# Side-chain chemistry at a nanobody interface with acylphosphatase

A protein surface that mixes charged groups, nonpolar side chains and exposed backbone poses a problem of matching: a binder has to cover the nonpolar parts without leaving polar groups buried and unpaired. The site considered here, on acylphosphatase from Aminobacterium colombiense, is such a surface, assembled from a helix, strands and loops. The binder is a 116-residue nanobody (VHH), numbered sequentially along its chain. All structures and mutational effects described here are computed predictions, not measurements.

Target sequence: MKKQVRVLITGHVQGIGFRTSVRRAARRLHVTGWVKNNIDGSVEALFQGELTDVNSLLEWCEKGPFLSCVENVESIWQPLLKEFEDFSIHFE

Starting nanobody sequence: QVQLVESGGGLVQPGGRLRLSCAASGFTFSIQLTQWYRQSPGTERELVAAIQIRSGETDYGDSVKGRFTISRDNAKTTVYLEMNSLKPEDTATYYCSAIQRFKEYWGRGTQVTVSS

A model of the two together, with the target as the first chain:
């Protein structure tokens, strides 16, 4: 059963390939959705997938890629009403 | 022991109403999202309604929008599904689920049968 979570990632997380790394990790885990940079310096995402796969991606986000300093990963579980077919990076 | 227990199902005529309850017990921390699903034999499980426990925000599947209402009583740790204008196609086993951060819990289900 697929689940949806809205995610806000804070810390030193922009300008270091975070979004590209999230997309790669999401695709490996069969997670769809999107990721984007917010103006306030945070990274925001929406993840859709099996609960275990989504939880694995959330765990990956807490560590982040090599150059990042992830301070917090906030997650809000939501009903899944519309499925995404892939995982995309949004630029604004 | 962590439990979700559904109740309130039964046999009802078309056009009737029922109120389902999902009582949560044994949780030591807050539930984030409670959802109602339903399933008929030979079909996929369908999301019916959802409620964010803290904010009270609600969402509904298209097939029940306008007829069903989800609500919460946080003091009793119970979520309700009020079903109005029931149709034969609403016949299904209704399940509640609860999500808190990394885990999902399910009730055993309650049967709703809408038939003349």
């Amino acid at each position: 059963m697929k689940k949806q979570v809205r995610v806000l990632i804070t810390g030193h997380v922009q300008g270091i390939g975070f979004r590209t790394s999230v997309r790669r990790a999401a695709r490996r885990l069969h997670v769809t959705g999107w990721v984007k940079n917010n103006i306030d310096g945070s990274v925001e995402a929406l993840f859709q997938g099996e609960l275990t796969d989504v939880n694995s991606l959330l765990e990956w986000c807490e560590k982040g890629p090599f150059l990042s300093c992830v301070e917090n990963v906030e997650s809000i579980w939501q009903p899944l009403l519309k499925e995404f077919e892939d995982f995309s990076i949004h630029f604004e | 022991q962590v439990q979700l227990v559904e109740s309130g199902g039964g046999l009802v005529q078309p056009g009737g109403r029922l109120r389902l309850s999902c009582a949560a017990s044994g949780f030591t921390f807050s539930i984030q999202l409670t959802q109602w699903y339903r399933q008929s034999p030979g079909t996929e499980r369908e999301l019916v309604a959802a409620i964010q426990i803290r904010s009270g925000e609600t969402d509904y599947g298209d097939s029940v929008k306008g007829r069903f209402t989800i609500s919460r009583d946080n003091a009793k740790t119970t979520v309700y599904l009020e079903m109005n204008s029931l149709k034969p196609e609403d016949t299904a086993t209704y399940y509640c689920s609860a999500i808190q951060r990394f885990k999902e819990y399910w009730g055993r289900g309650t049967q709703v049968t809408v038939s003349s």

In the starting model, the binder's CDR3 meets target Lys3, Asn55 and Trp77. CDR1 and CDR2 lie along target Trp77 to Pro79, while framework residues reach target Met1, Lys3, Pro79 and Leu81. Each mutant changes one binder residue in the best design so far, initially the starting sequence.

## 1. K103L

With K103L, the predicted association of the binder with the target seems to hold. Lys103 in CDR3 only grazes target Leu51, and leucine does the same. A nonpolar side chain probably gains little from so marginal a contact, and the starting design is kept.

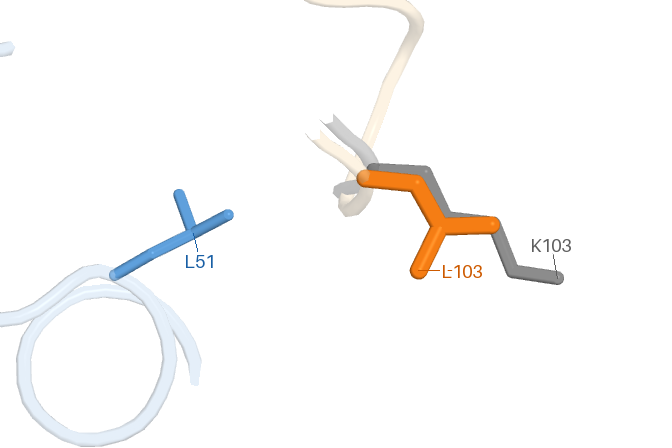
K103L beside target Leu51, with the old side chain in gray, the new one in orange and target residues in blue. These views use one predicted model apiece and draw its polar contacts as dashes; some don't hold up in repeat predictions, and the text doesn't count them.

## 2. D59S

Against the target, the D59S mutant is predicted to perform better than the starting design. Asp59 in CDR2 packs against target Pro79, whereas the smaller serine just brushes target Pro79 and Leu81. Since no substantial contact is added, the benefit may come from removing a carboxylate, which is costly to desolvate, from beside a nonpolar patch. D59S is carried forward.

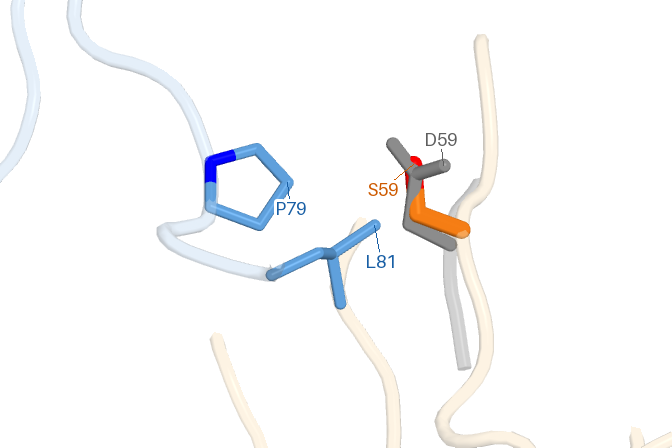
D59S with target Pro79 and Leu81.

## 3. Q52E

Predicted binding by the Q52E mutant falls far behind that of the best design so far. Gln52 in CDR2 forms a hydrogen bond to the backbone of target Trp77, and with glutamate the complex cannot be modelled with confidence. The two side chains have nearly the same shape, but glutamate is charged and cannot donate a hydrogen bond, which suggests that the neutral amide matters. Gln52 stays.

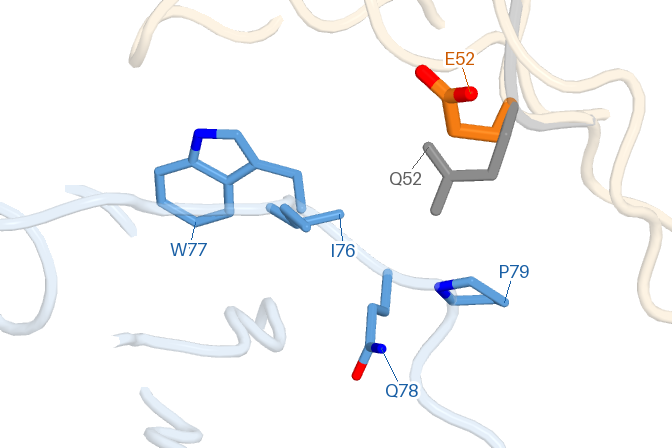
Q52E, superimposed on the earlier design's pose, with target Ile76, Trp77, Gln78 and Pro79.

## 4. Q35D

The Q35D mutation compromises predicted affinity for the target. Gln35 in CDR1 makes only glancing contact with target Lys3 and Pro79. Aspartate forms a salt bridge with that lysine, and binder Ile99 also comes to rest against it. However, binder Glu104 loses its packing against target Lys3, and binder Leu47 its packing against target Pro79. The new ion pair apparently fails to repay the disturbance around it, and the mutation is dropped.

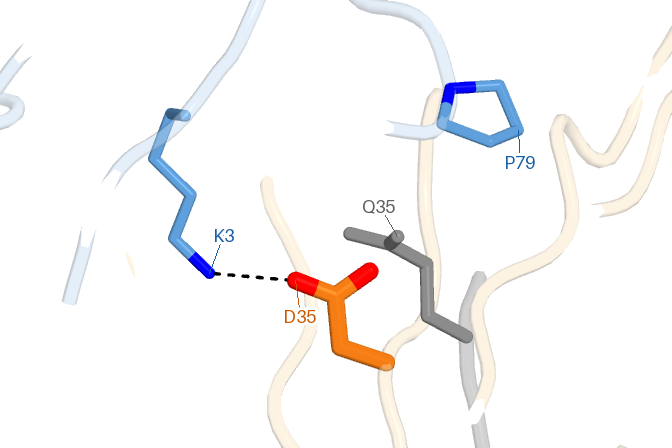
Q35D with target Lys3 and Pro79.

## 5. I99V

As a variant of the best design so far, I99V is predicted to be a much weaker binder. Ile99 in CDR3 lies against target Trp77, as does valine, which is one carbon smaller. Two backbone hydrogen bonds nevertheless disappear, from binder Arg101 to target Trp77 and from binder Phe102 to target Asn55. Bulk at position 99 may help hold the loop where these bonds can form. Isoleucine is retained.

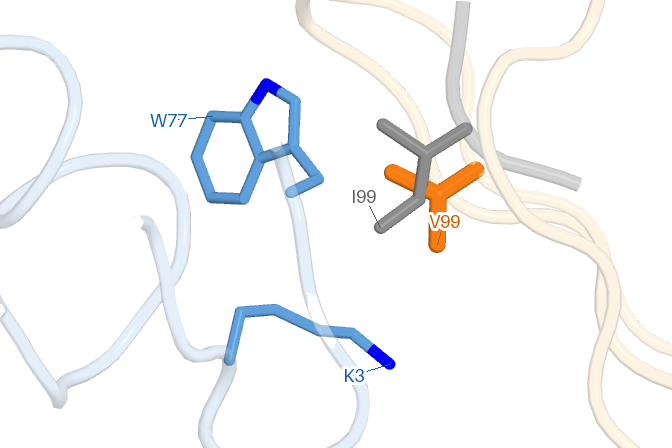
I99V with target Lys3 and Trp77.

## 6. E104Q

With E104Q, the modelled association with the target seems to deteriorate sharply. Glu104 in CDR3 both packs against target Lys3 and forms a salt bridge with it. Glutamine keeps the shape but removes the charge, and no reliable binding geometry emerges. This points to the ion pair as an anchor of the interface, and Glu104 is kept.

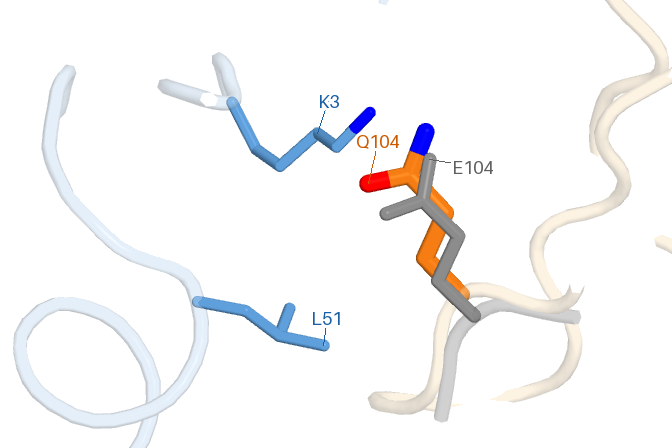
E104Q, overlaid on the earlier design's pose, with target Lys3 and Leu51.

## 7. Q35W

Against the target, the Q35W mutant is predicted to perform far worse than the best design so far. The light contact of binder Gln35 with target Lys3 and Pro79 might suggest space to fill, yet tryptophan leaves the binder without a dependable placement. The rigid indole may be more than this position can accommodate. The mutation is discarded.

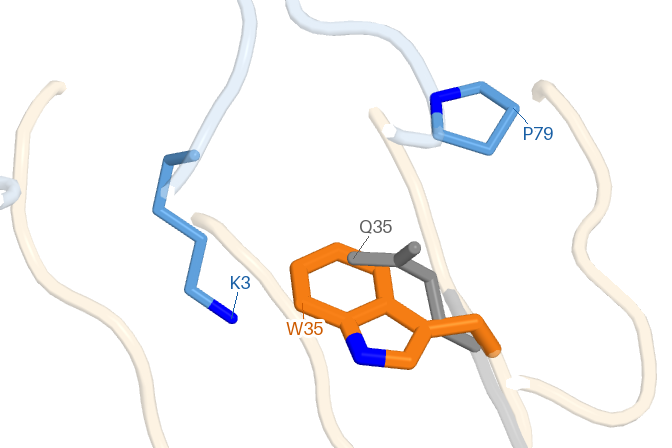
Q35W, placed on the earlier design's pose, with target Lys3 and Pro79.

## 8. F102R

Predicted binding by the F102R mutant surpasses that of the best design so far. Phe102 in CDR3 rests on target Asn55 and makes a backbone hydrogen bond to it. Arginine preserves both interactions, adds packing against target Leu58 and Trp77, and forms a salt bridge with target Glu62. Its long aliphatic stem and charged tip seem well matched to a helix face that presents a leucine near a glutamate. Although the backbone hydrogen bond from binder Arg101 to target Trp77 is lost, the balance is favorable, and D59S+F102R becomes the best design so far.

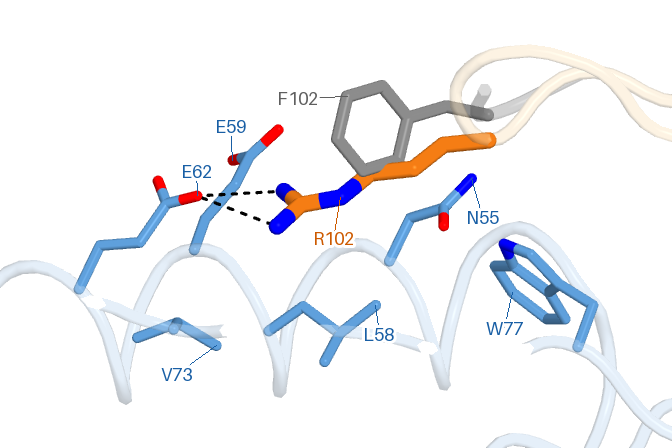
F102R with target Asn55, Leu58, Glu59, Glu62, Val73 and Trp77.

## 9. L33N

The L33N mutation severely compromises predicted affinity for the target. Leu33 in CDR1 packs against target Trp77 and Gln78, and asparagine trades this packing for a hydrogen bond to the Trp77 backbone. Binder Gln52 loses its own bond to that backbone, while binder Arg102 and Glu104 stop packing against target Trp77 and Lys3, respectively. A polar group here appears to displace an existing hydrogen bond while giving up nonpolar contact. Leu33 stays.

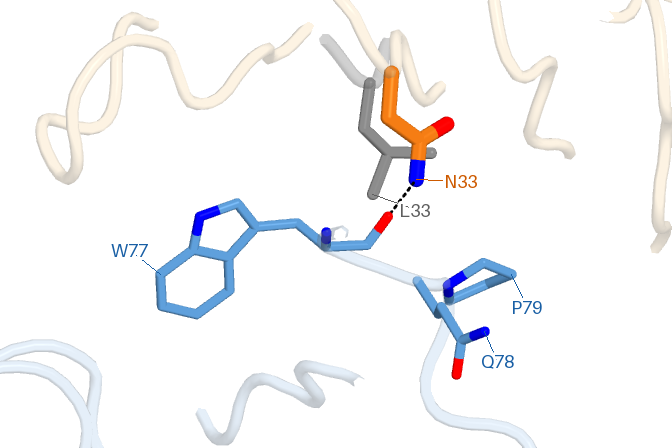
L33N with target Trp77, Gln78 and Pro79.

## 10. I99F

As a variant of the best design so far, I99F is predicted to be a stronger binder. Where binder Ile99 packs only against target Trp77, phenylalanine spans target Lys3, Leu51 and Trp77. The backbone hydrogen bond from binder Arg101 to target Trp77 also returns. Taken with the valine result, this suggests a hollow that rewards a larger nonpolar side chain, which may in turn steady CDR3. D59S+I99F+F102R is carried forward.

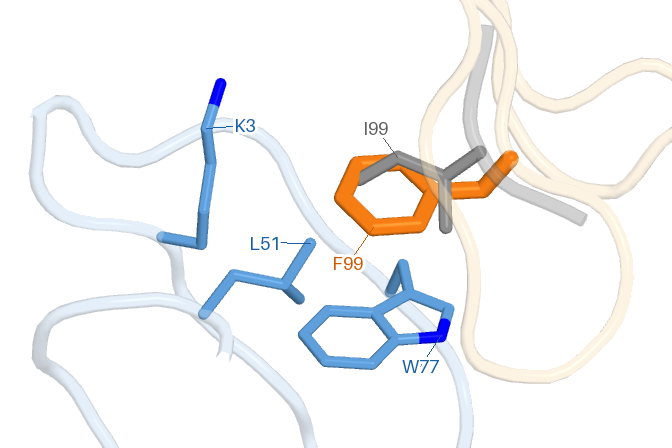
I99F with target Lys3, Leu51 and Trp77.

## 11. A50T

With A50T, the predicted association with the target seems to deteriorate. Ala50 in CDR2 sits against target Pro79. Threonine keeps that contact, but binder Leu47 loses its packing on the same proline, and binder Phe99 no longer packs against target Leu51. The larger, branched side chain may nudge the two proteins out of their close fit. Alanine is retained.

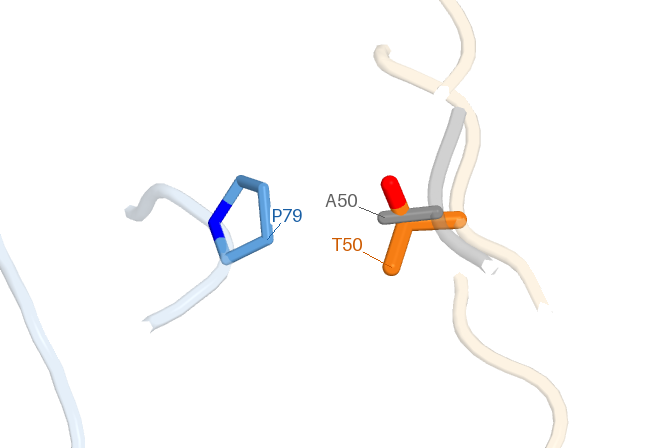
A50T with target Pro79.

## 12. S59H

Against the target, the S59H mutant is predicted to perform far worse than the best design so far. Binder Ser59 only skims target Pro79 and Leu81, whereas histidine packs against the proline. Elsewhere, the hydrogen bond from binder Tyr37 to target Lys3 is lost, as is the packing of binder Phe99 against target Leu51. Both aspartate and histidine press on the proline and both fare worse than serine, so small size may matter here as well as charge. Ser59 stays.

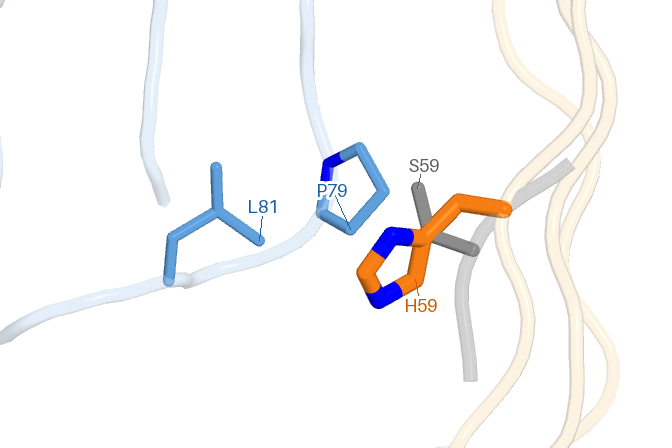
S59H with target Pro79 and Leu81.

## 13. L33F

Predicted binding by the L33F mutant trails that of the best design so far by a wide margin. Binder Leu33 now packs against target Trp77, Gln78 and Pro79, and replacing it with phenylalanine yields no trustworthy model of the complex. Nonpolar character alone seems insufficient, perhaps because the ring is too large for the space. The mutation is dropped.

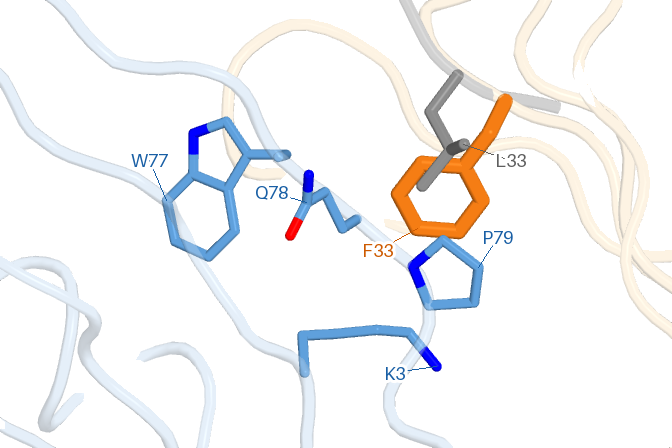
L33F with target Lys3, Trp77, Gln78 and Pro79.

## 14. L33I

The L33I mutation essentially spares predicted affinity for the target. Isoleucine keeps the leucine's packing against target Trp77 and Gln78 but not Pro79, which binder Ser59 now contacts more closely. Alongside the asparagine and phenylalanine results, this suggests that position 33 suits an aliphatic side chain of about leucine's volume, with some freedom in branching. With no clear gain, Leu33 is kept.

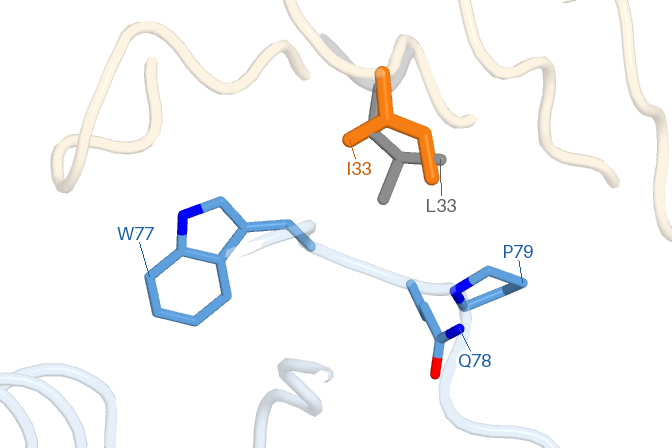
L33I with target Trp77, Gln78 and Pro79.

## 15. Q35I

As a variant of the best design so far, Q35I is predicted to be a much weaker binder. Binder Gln35 lightly touches target Gln78 and Pro79 in the current model. Isoleucine grazes only the proline, and binder Phe99 loses its packing against target Leu51. These modest changes do not explain so large an effect. Since acidic, aromatic and aliphatic replacements all fare worse, the glutamine may help support neighboring binder residues, and it is retained.

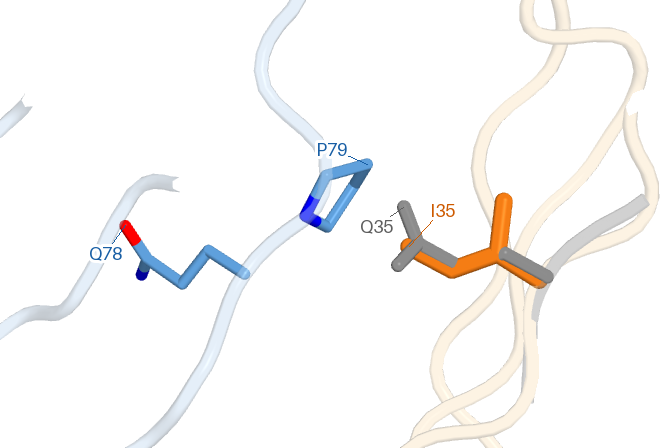
Q35I with target Gln78 and Pro79.

## 16. E104I

With E104I, the predicted association with the target seems to deteriorate greatly. Isoleucine could in principle pack along the stem of target Lys3, but it cannot replace the salt bridge made by binder Glu104. As with glutamine, the position of the binder becomes uncertain, consistent with a need for negative charge. Glu104 stays.

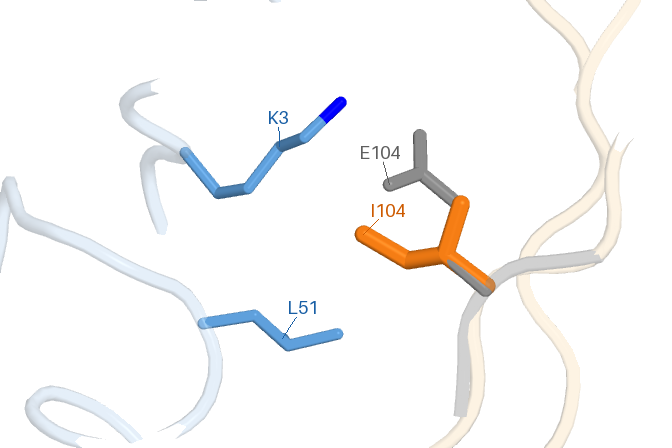
E104I, superimposed on the earlier design's pose, with target Lys3 and Leu51.

## 17. Q52K

Against the target, the Q52K mutant is predicted to perform far worse than the best design so far. The hydrogen bond from binder Gln52 to the backbone of target Trp77 disappears, and lysine makes only faint contact with target Gln78. Lysine can donate hydrogen bonds, but its greater length and its charge probably make it a poor partner for this stretch of backbone. With either charge disfavored, the neutral glutamine is kept.

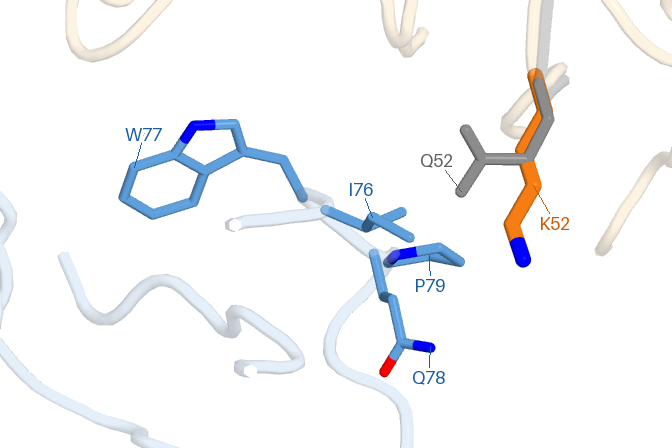
Q52K with target Ile76, Trp77, Gln78 and Pro79.

## 18. E104L

Predicted binding by the E104L mutant lags far behind that of the best design so far. Leucine removes the carboxylate with which binder Glu104 engages target Lys3, and again no convincing complex is obtained. Glutamine, isoleucine and leucine differ in shape and polarity, so their shared lack of charge is the likeliest cause. The mutation is not adopted.

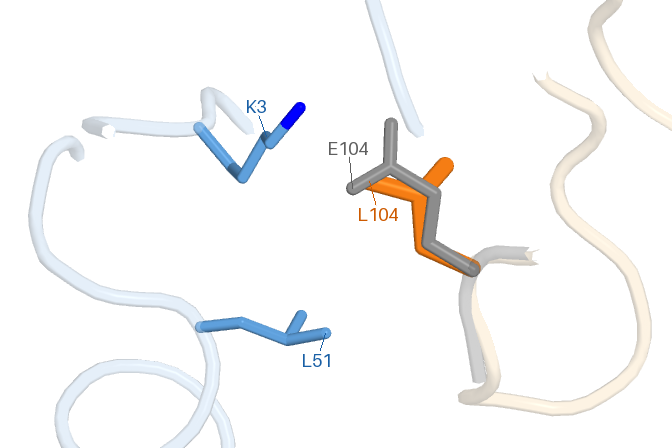
E104L, overlaid on the earlier design's pose, with target Lys3 and Leu51.

## The final design

The best design overall is D59S+I99F+F102R. It is predicted to bind far better than the starting nanobody, and its interface is modelled with confidence.

Final nanobody sequence: QVQLVESGGGLVQPGGRLRLSCAASGFTFSIQLTQWYRQSPGTERELVAAIQIRSGETSYGDSVKGRFTISRDNAKTTVYLEMNSLKPEDTATYYCSAFQRRKEYWGRGTQVTVSS

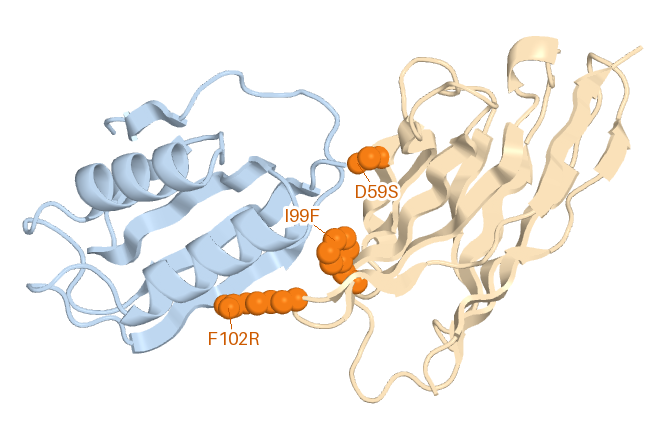
The final complex, with the target in pale blue, the binder in pale orange and the side chains that differ from the start as orange spheres.

## What the predictions favor at this site

Around target Lys3, the predictions favor a negative charge at binder position 104, supplied by glutamate, with framework Tyr37 adding a hydrogen bond. They favor a large aromatic side chain at binder position 99, spanning target Lys3, Leu51 and Trp77, and arginine at 102, lying across target Asn55 and Leu58 to pair with Glu62.

Along target Trp77 to Leu81, the preferred binder residues are leucine or isoleucine at 33, a neutral glutamine at 52 to bond with the Trp77 backbone, and small side chains at 50 and 59. Binder Leu47 covers target Pro79 and Leu81, and Tyr37 and Trp106 cover target Met1, although these framework positions are untested. Binder Gln35 is best left alone despite its sparse contacts, while position 103 accepts lysine or leucine.

The changes to avoid in the binder are neutralizing 104, charging 52, shrinking 99, placing a polar or aromatic residue at 33, and adding bulk beside target Pro79. In these models, a new salt bridge, hydrogen bond or packing contact is not enough in itself: those made by binder Asp35, Asn33 and His59 each come with losses elsewhere and with weaker predicted binding.